# Fitting a nanobody to a Knr4/Smi1-like protein

The target is a Knr4/Smi1-like domain-containing protein from Bacillales: MDERIIIMIENYGEEDDFFGEVLEKYINNAEEKLRVQFPRSYREFIQKYGSGGICGVELEGVQGKLGASVVDATERWRKLGLDMNLIVIEDSGEFVKCMYCADNNDGRVFSWGREGTDLSPRYNIFDDYVIDIFQEAIDNL

The starting binder is a 115-residue nanobody: QLQLVESGGGLVQAGGSMRLSCAASRNVRSFEVGWHRQAPGKQRELVAKIGVSWSDYADSVKGRFTISRDNTKNTVYLQMNSLKVEDTAVYYCAAYFVRSKKWYWGQGTQVTVSS

Computed backbone of the complex, before any changes:
């Protein structure tokens, strides 16, 4: 996990901004339900933080015995036509941020709209996305 | 500091329906959120609770009450159907953060069911 993310969380995060650490079995269950393998960077985020974000940012993830918001969000958007190799990591209302999870994937992040038939590439890896949205939220304080 | 504000209570005839809303000051997706109620002279009791992917109910309300959430509005609902006089109580929204074992409570909303 990029150290900048940890520093931003330390400086701006509150304890209940994130679910917290998640046991491997819950992450494996989420992967199984979605029929994907999570990119390493995303898996590391879930392991340490579960879900959530600083300054009002709301990343989908896994919440242990409470469930898995990434599963619920992804299944909802798959019913609307989202590709089976994509998972939803943030729903901003007009668009979702989704992440590619096929073999050889690096966690590329795309934007996909409600009307959308086209994916808009935004970030090469999950950590780059998190750094950008956390910094944007900090800057808008 | 999570704040919870209930609304939707009032007077309703037995057999009627009512929807309570609990507006949260922030996202509560990582919390266990529930509705509790307290009738006069009785202990506060759990009515319904909702996790991320599940919901659960007290036996006395199963089949009549439905808890749900709208994460885009940071709001949790309690749909109450087939109301009975014994459902009369102050209804409280509560959120529980499992990691810190901390509870957050609303101020409550009165529900009165008349025969």
């Amino acid at each position: 996990m990029d150290e900048r993310i940890i520093i931003m969380i330390e400086n701006y995060g509150e304890e209940d901004d994130f679910f917290g650490e998640v046991l491997e079995k819950y992450i494996n269950n989420a992967e199984e339900k979605l029929r994907v393998q999570f990119p390493r960077s995303y898996r590391e985020f879930i392991q340490k933080y579960g879900s959530g974000g600083i300054c009002g940012v709301e990343l989908e993830g896994v919440q242990g015995k409470l469930g898995a918001s990434v599963v619920d969000a992804t299944e909802r958007w798959r019913k609307l036509g989202l590709d089976m190799n994509l998972i939803v990591i943030e729903d901003s209302g007009e668009f979702v941020k989704c992440m590619y999870c096929a073999d050889n994937n690096d966690g590329r992040v795309f934007s996909w709209g409600r009307e959308g038939t086209d994916l808009s590439p935004r970030y090469n890896i999950f950590d780059d996305y998190v750094i950008d949205i956390f910094q944007e939220a900090i800057d808008n304080l | 500091q999570l704040q919870l504000v209930e609304s939707g209570g009032g007077l309703v005839q037995a057999g009627g329906s009512m929807r309570l809303s609990c507006a949260a000051s922030r996202n509560v997706r990582s919390f266990e959120v529930g509705w509790h109620r307290q009738a006069p002279g009785k202990q506060r009791e759990l009515v319904a609770k909702i996790g991320v992917s599940w919901s659960d109910y007290a036996d006395s309300v199963k089949g009549r009450f439905t808890i749900s959430r709208d994460n885009t509005k940071n709001t949790v609902y309690l749909q109450m159907n087939s109301l009975k006089v014994e459902d009369t109580a102050v209804y409280y929204c509560a959120a529980y953060f499992v990691r810190s074992k901390k509870w957050y409570w609303g101020q409550g909303t009165q529900v009165t069911v008349s025969s």

The site is mostly loops and rich in acids. One target stretch, Glu15 to Glu21, surrounds Phe19 with carboxylates. Another, Gln63 to Asp72, offers Leu66 and the backbone of a strand. Target Ser51, Glu58 and Glu60 also meet the nanobody's binding loops, CDR1 to CDR3. Residues are numbered sequentially along each chain, not by an antibody scheme.

All structures and binding changes here are computed predictions, not measurements. Each design is made from the best one so far, which we call the parent.

## CDR2 and the strand around Leu66

Which way does predicted affinity move with Trp54Arg? Sharply downward. In the parent, this CDR2 tryptophan rests against target Leu66 and hydrogen bonds to the backbone of Lys65 and Leu66. With arginine, the complex cannot be modelled reliably. A positive charge might seem suited to an acidic target, but this spot probably needs the broad indole ring.

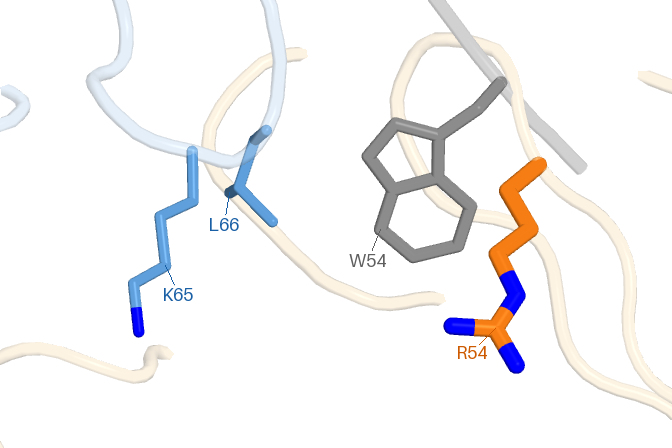
Trp54Arg beside target Lys65 and Leu66, with the old side chain in gray, the new one in orange and target residues in blue. These views use one predicted model apiece and draw its polar contacts as dashes; the text goes by what most predictions agree on, which may be fewer bonds.

What should we expect from Ser53Gly, next door? Binding is predicted to be comparable to the parent's. Serine hydrogen bonds to target Asp72 and to the backbone of Leu66 and Ala68. Glycine only grazes Asp72, and binder Val52 loses its packing against target Gln63 and Leu66. The contacts do not explain why these losses cost so little. The parent keeps serine.

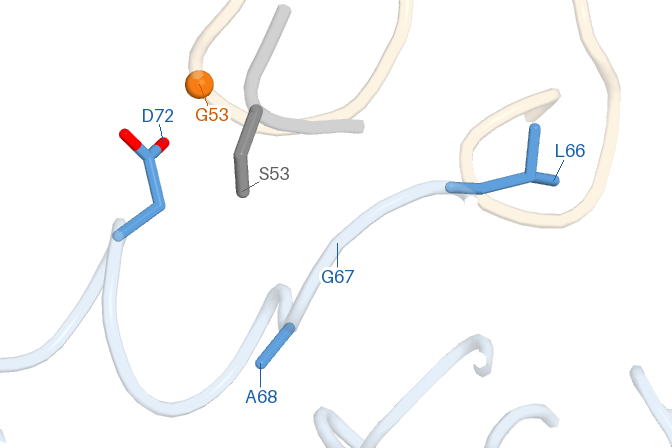
Ser53Gly with target Leu66, Gly67, Ala68 and Asp72.

Is Val52Ala likely to hurt the interaction? Yes, predicted binding weakens. The binder's valine lies across target Gln63 and Leu66 through Ser69, pairing its backbone with that of Leu66. The alanine design has no dependable placement. Alanine could make the same backbone bond, so its single methyl group probably covers too little of the strand.

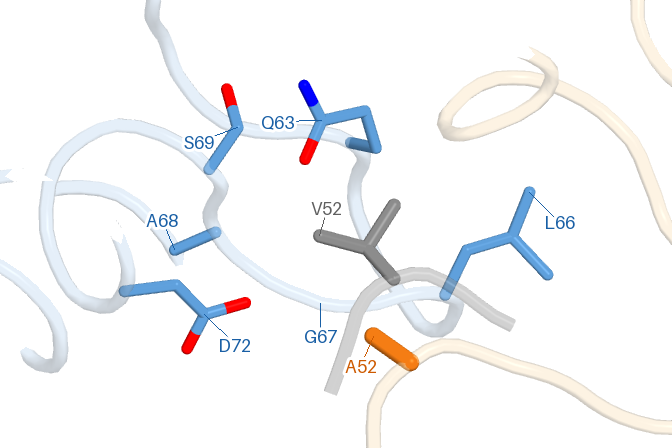
Val52Ala with target Gln63, Leu66 through Ser69, and Asp72.

## Charges and side-chain size across the three loops

Where does predicted affinity go when Arg29Glu in CDR1 is combined with Ser53Arg in CDR2? A long way down. The parent's Arg29 forms salt bridges with target Glu58 and Glu60, while its Ser53 sits against the strand. The double mutant yields no trustworthy structure. Charge repulsion at position 29 and crowding at 53 are both plausible, and this design alone cannot separate them.

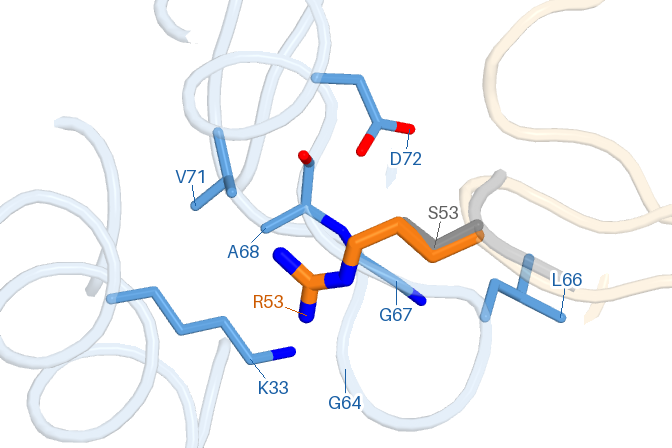
Ser53Arg laid onto the parent's pose, with target residues including Leu66, Gly67, Ala68 and Asp72.

How is Trp54Tyr expected to compare with the parent? Binding is likely impaired. Tyrosine keeps an aromatic ring in CDR2, but no convincing pose emerges to show it replacing tryptophan's contacts with target Lys65 and Leu66. The predicted loss is smaller than with arginine, suggesting that a ring helps but that the indole's size and shape matter too.

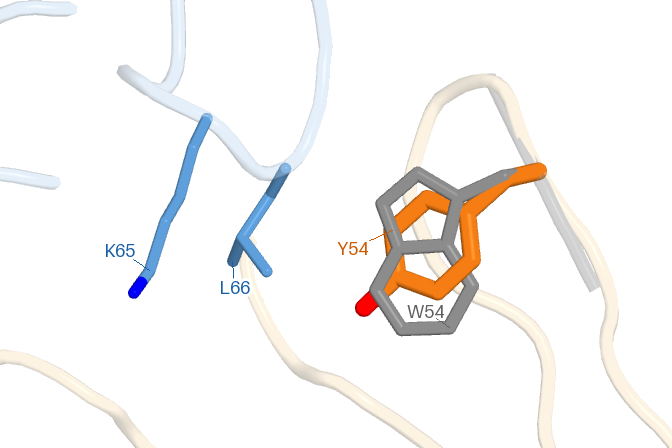
Trp54Tyr beside target Lys65 and Leu66.

Does Arg29Glu hurt on its own? No, predicted binding stays about the same. The salt bridges to target Glu58 and Glu60 disappear, and the new glutamate sits near the negative charge of Glu60. Those bridges apparently contribute little, perhaps because water screens them. This points to Ser53Arg, alone or in combination, as the likely trouble in the double mutant. With no gain, Arg29 stays.

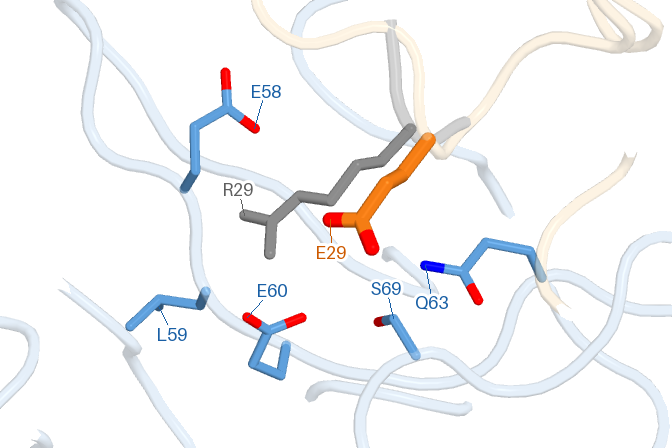
Arg29Glu with target Glu58, Leu59, Glu60, Gln63 and Ser69.

Which direction does modelled affinity take with Glu32Ile in CDR1? Steeply downward. The binder's glutamate only brushes target Leu66, and isoleucine might look like a better partner for a leucine, yet the mutant cannot be placed with confidence. So faint a contact does not explain the loss. Glu32 may help hold the nanobody's loops in shape.

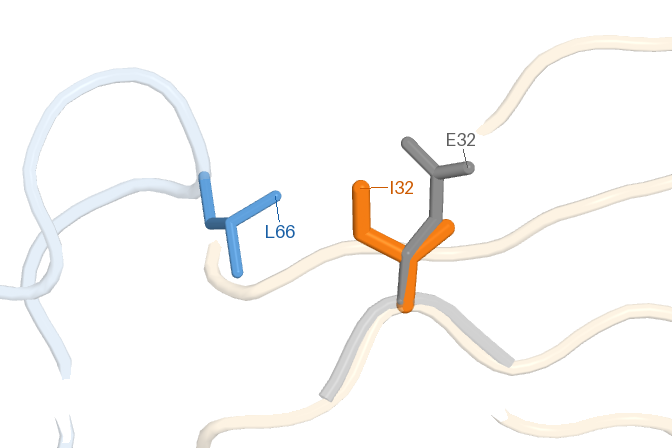
Glu32Ile laid onto the parent's pose, beside target Leu66.

## CDR3 and the Phe19 loop

What is the expected outcome of Phe97Lys? Much weaker binding than the parent's. This CDR3 phenylalanine presses against target Asp16 and Phe19, and the lysine design has no reliable bound arrangement. Lysine could in principle pair with the aspartate, but a flexible, charged chain is probably a poor substitute for a flat ring against Phe19.

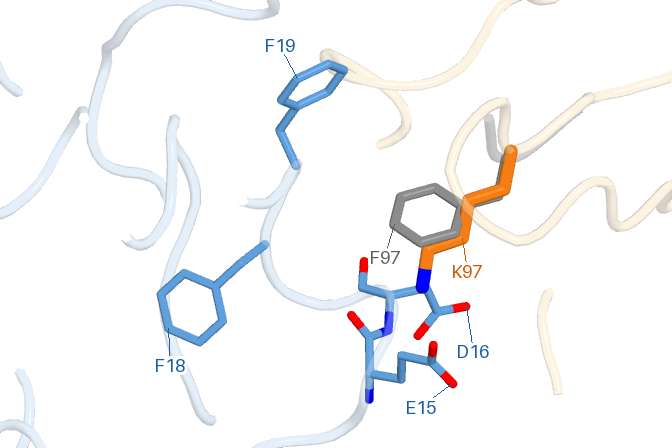
Phe97Lys laid onto the parent's pose, with target Glu15, Asp16, Phe18 and Phe19.

## Side chains facing Gln63, Glu21 and Leu66

Is Val52Asn in CDR2 likely to do harm? No, the modelled interaction is about as strong as before. Asparagine keeps the backbone pairing with target Leu66, still touches Gly67 and adds a hydrogen bond to Gln63. Binder Arg29 and Glu32 gain packing against target Glu60 and Leu66 respectively, while binder Ser53 loses its bonds to Leu66 and Asp72.

The trade looks even, and valine stays. Since alanine fares worse, position 52 seems to need some bulk more than strict hydrophobicity.

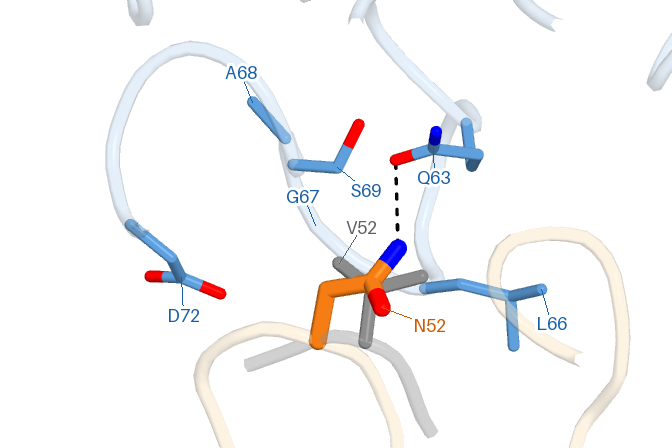
Val52Asn with target Gln63, Leu66 through Ser69, and Asp72.

How does predicted affinity move with Arg99Lys in CDR3? Upward. Arginine makes only glancing contact with target Phe19 and Gly20, whereas lysine settles against both and hydrogen bonds to the backbone of Glu21. The charge is unchanged, so the gain probably comes from fit, with a slim amine-tipped chain suiting this loop better than a wide guanidinium group. Lys99 joins the parent.

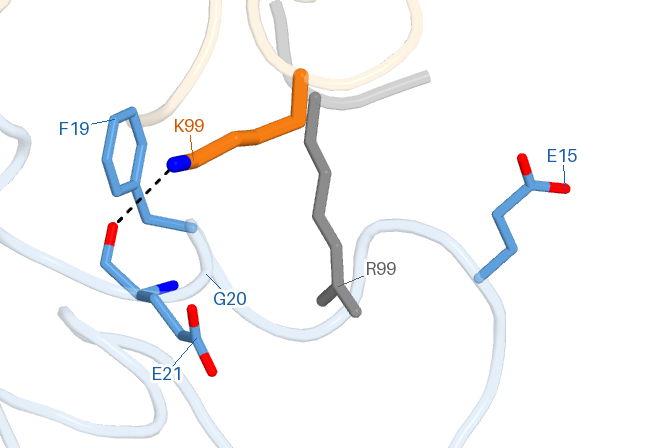
Arg99Lys with target Glu15, Phe19, Gly20 and Glu21.

How should Lys99Pro fare against this new parent? Binding is predicted to suffer. Proline still touches target Phe19 but gives up Gly20 and Glu21. Elsewhere, binder Ser30 and Ser100 gain hydrogen bonds to target Gln63 and Asp16 respectively, but binder Arg26 and Phe31 lose packing against Asp16, and Ser30 against Phe19. Proline lacks lysine's reach and may also reshape the loop, so lysine remains.

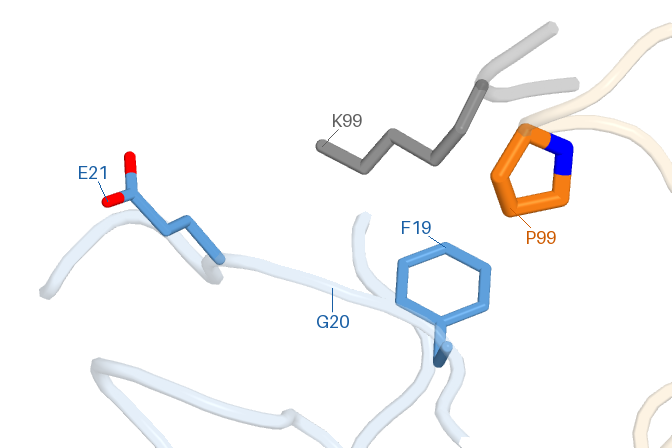
Lys99Pro with target Phe19, Gly20 and Glu21.

Would Gly51Ala in the binder's CDR2 hurt? No, it is predicted to help. Glycine scarcely reaches target Leu66, while alanine's methyl group sits against it. That probably fills a small gap beside a hydrophobic side chain, and alanine may also steady the backbone. Ala51 is carried forward with Lys99.

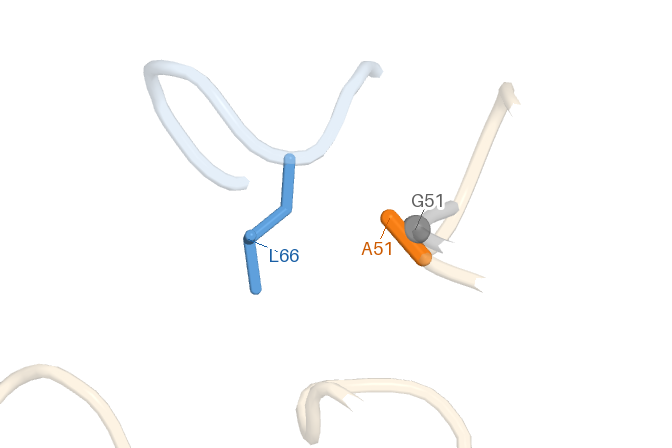
Gly51Ala beside target Leu66.

## CDR1 among the target's acids

Which way does Ser30Asn shift predicted affinity? Upward. The binder's serine touches target Phe19 and hydrogen bonds to target Ser51. Asparagine keeps the Phe19 contact, bonds to the backbone of Ser51 and also reaches Gln63, although binder Asn27 loses its packing against target Glu58. The longer, neutral amide seems to link separate parts of the site without adding charge. Asn30 enters the parent.

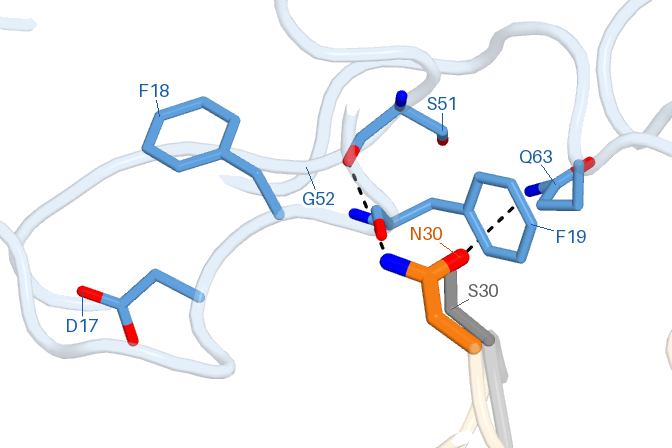
Ser30Asn with target residues including Phe19, Ser51 and Gln63.

What should we expect from Asn27Asp and Phe31Tyr together? Binding is predicted to improve. Tyrosine preserves phenylalanine's packing against target Asp16 and adds a hydrogen bond to it, a natural role for a hydroxyl. Position 27 trades a hydrogen bond to target Glu58 for packing that brings two negative charges close.

Binder Arg26 also changes partners, giving up its salt bridge with target Asp16 for one with Glu58 and a bond to the Glu15 backbone. Binder Tyr104 gains a hydrogen bond to Asp16. Neither mutation is tried alone, so neither can take the credit, and both are kept.

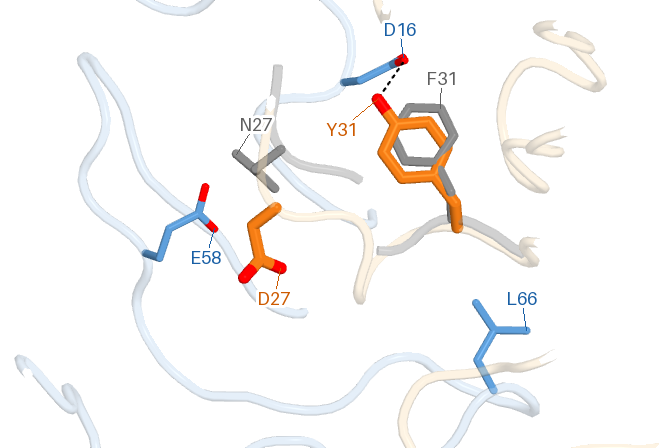
Asn27Asp and Phe31Tyr with target Asp16, Glu58 and Leu66.

Is Asn30Asp likely to weaken the interaction? Yes, predicted binding falls. Like asparagine, aspartate touches target Phe19 and hydrogen bonds to Ser51 and Gln63, and it even adds a bond to the Phe19 backbone, though the Ser51 bond is no longer to the backbone. The contacts alone do not explain the drop. A carboxylate may be costly to strip of water and hold against such an acidic surface. Asn30 stays.

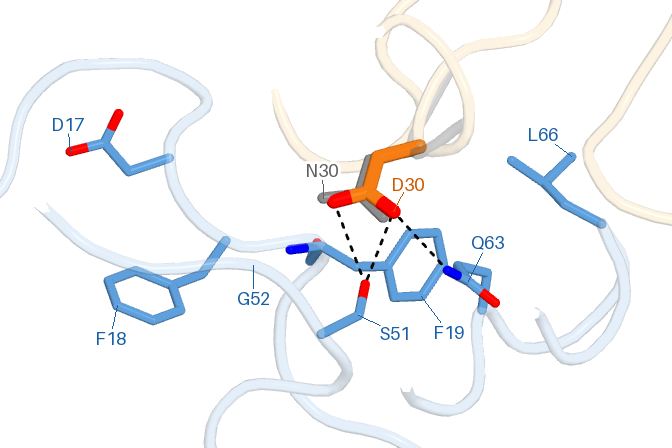
Asn30Asp with target residues including Asp17, Phe19, Ser51 and Gln63.

## The whole interface

The best design carries Asn27Asp, Ser30Asn, Phe31Tyr, Gly51Ala and Arg99Lys. It is predicted to bind far better than the starting nanobody, and its interface is modelled with confidence.

Its sequence is: QLQLVESGGGLVQAGGSMRLSCAASRDVRNYEVGWHRQAPGKQRELVAKIAVSWSDYADSVKGRFTISRDNTKNTVYLQMNSLKVEDTAVYYCAAYFVKSKKWYWGQGTQVTVSS

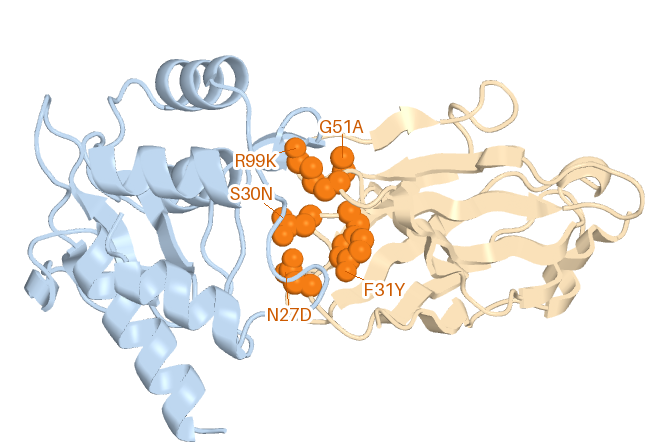
The final complex, with the target in pale blue, the binder in pale orange and the side chains that differ from the start as orange spheres.

The predictions favor a binder that fits closely around two hydrophobic target residues, Leu66 and Phe19. On the Leu66 side, that means alanine at binder position 51, something the size of valine or asparagine at 52, probably a small residue at 53, and tryptophan at 54. On the Phe19 side, it means phenylalanine at 97, lysine at 99 and a neutral amide at 30. Binder Asp27 and Tyr31 are favored as a pair, facing target Glu58 and Asp16.

The predictions argue against shrinking position 52 to alanine, replacing Trp54, or introducing proline at 99, aspartate at 30 or isoleucine at 32, where glutamate matters more than its contacts suggest. They also discourage trading aromatic rings for positive charges simply because the target is acidic. Even the salt bridges of binder Arg29 appear dispensable, and the computed gains come with closer packing and well-placed hydrogen bonds.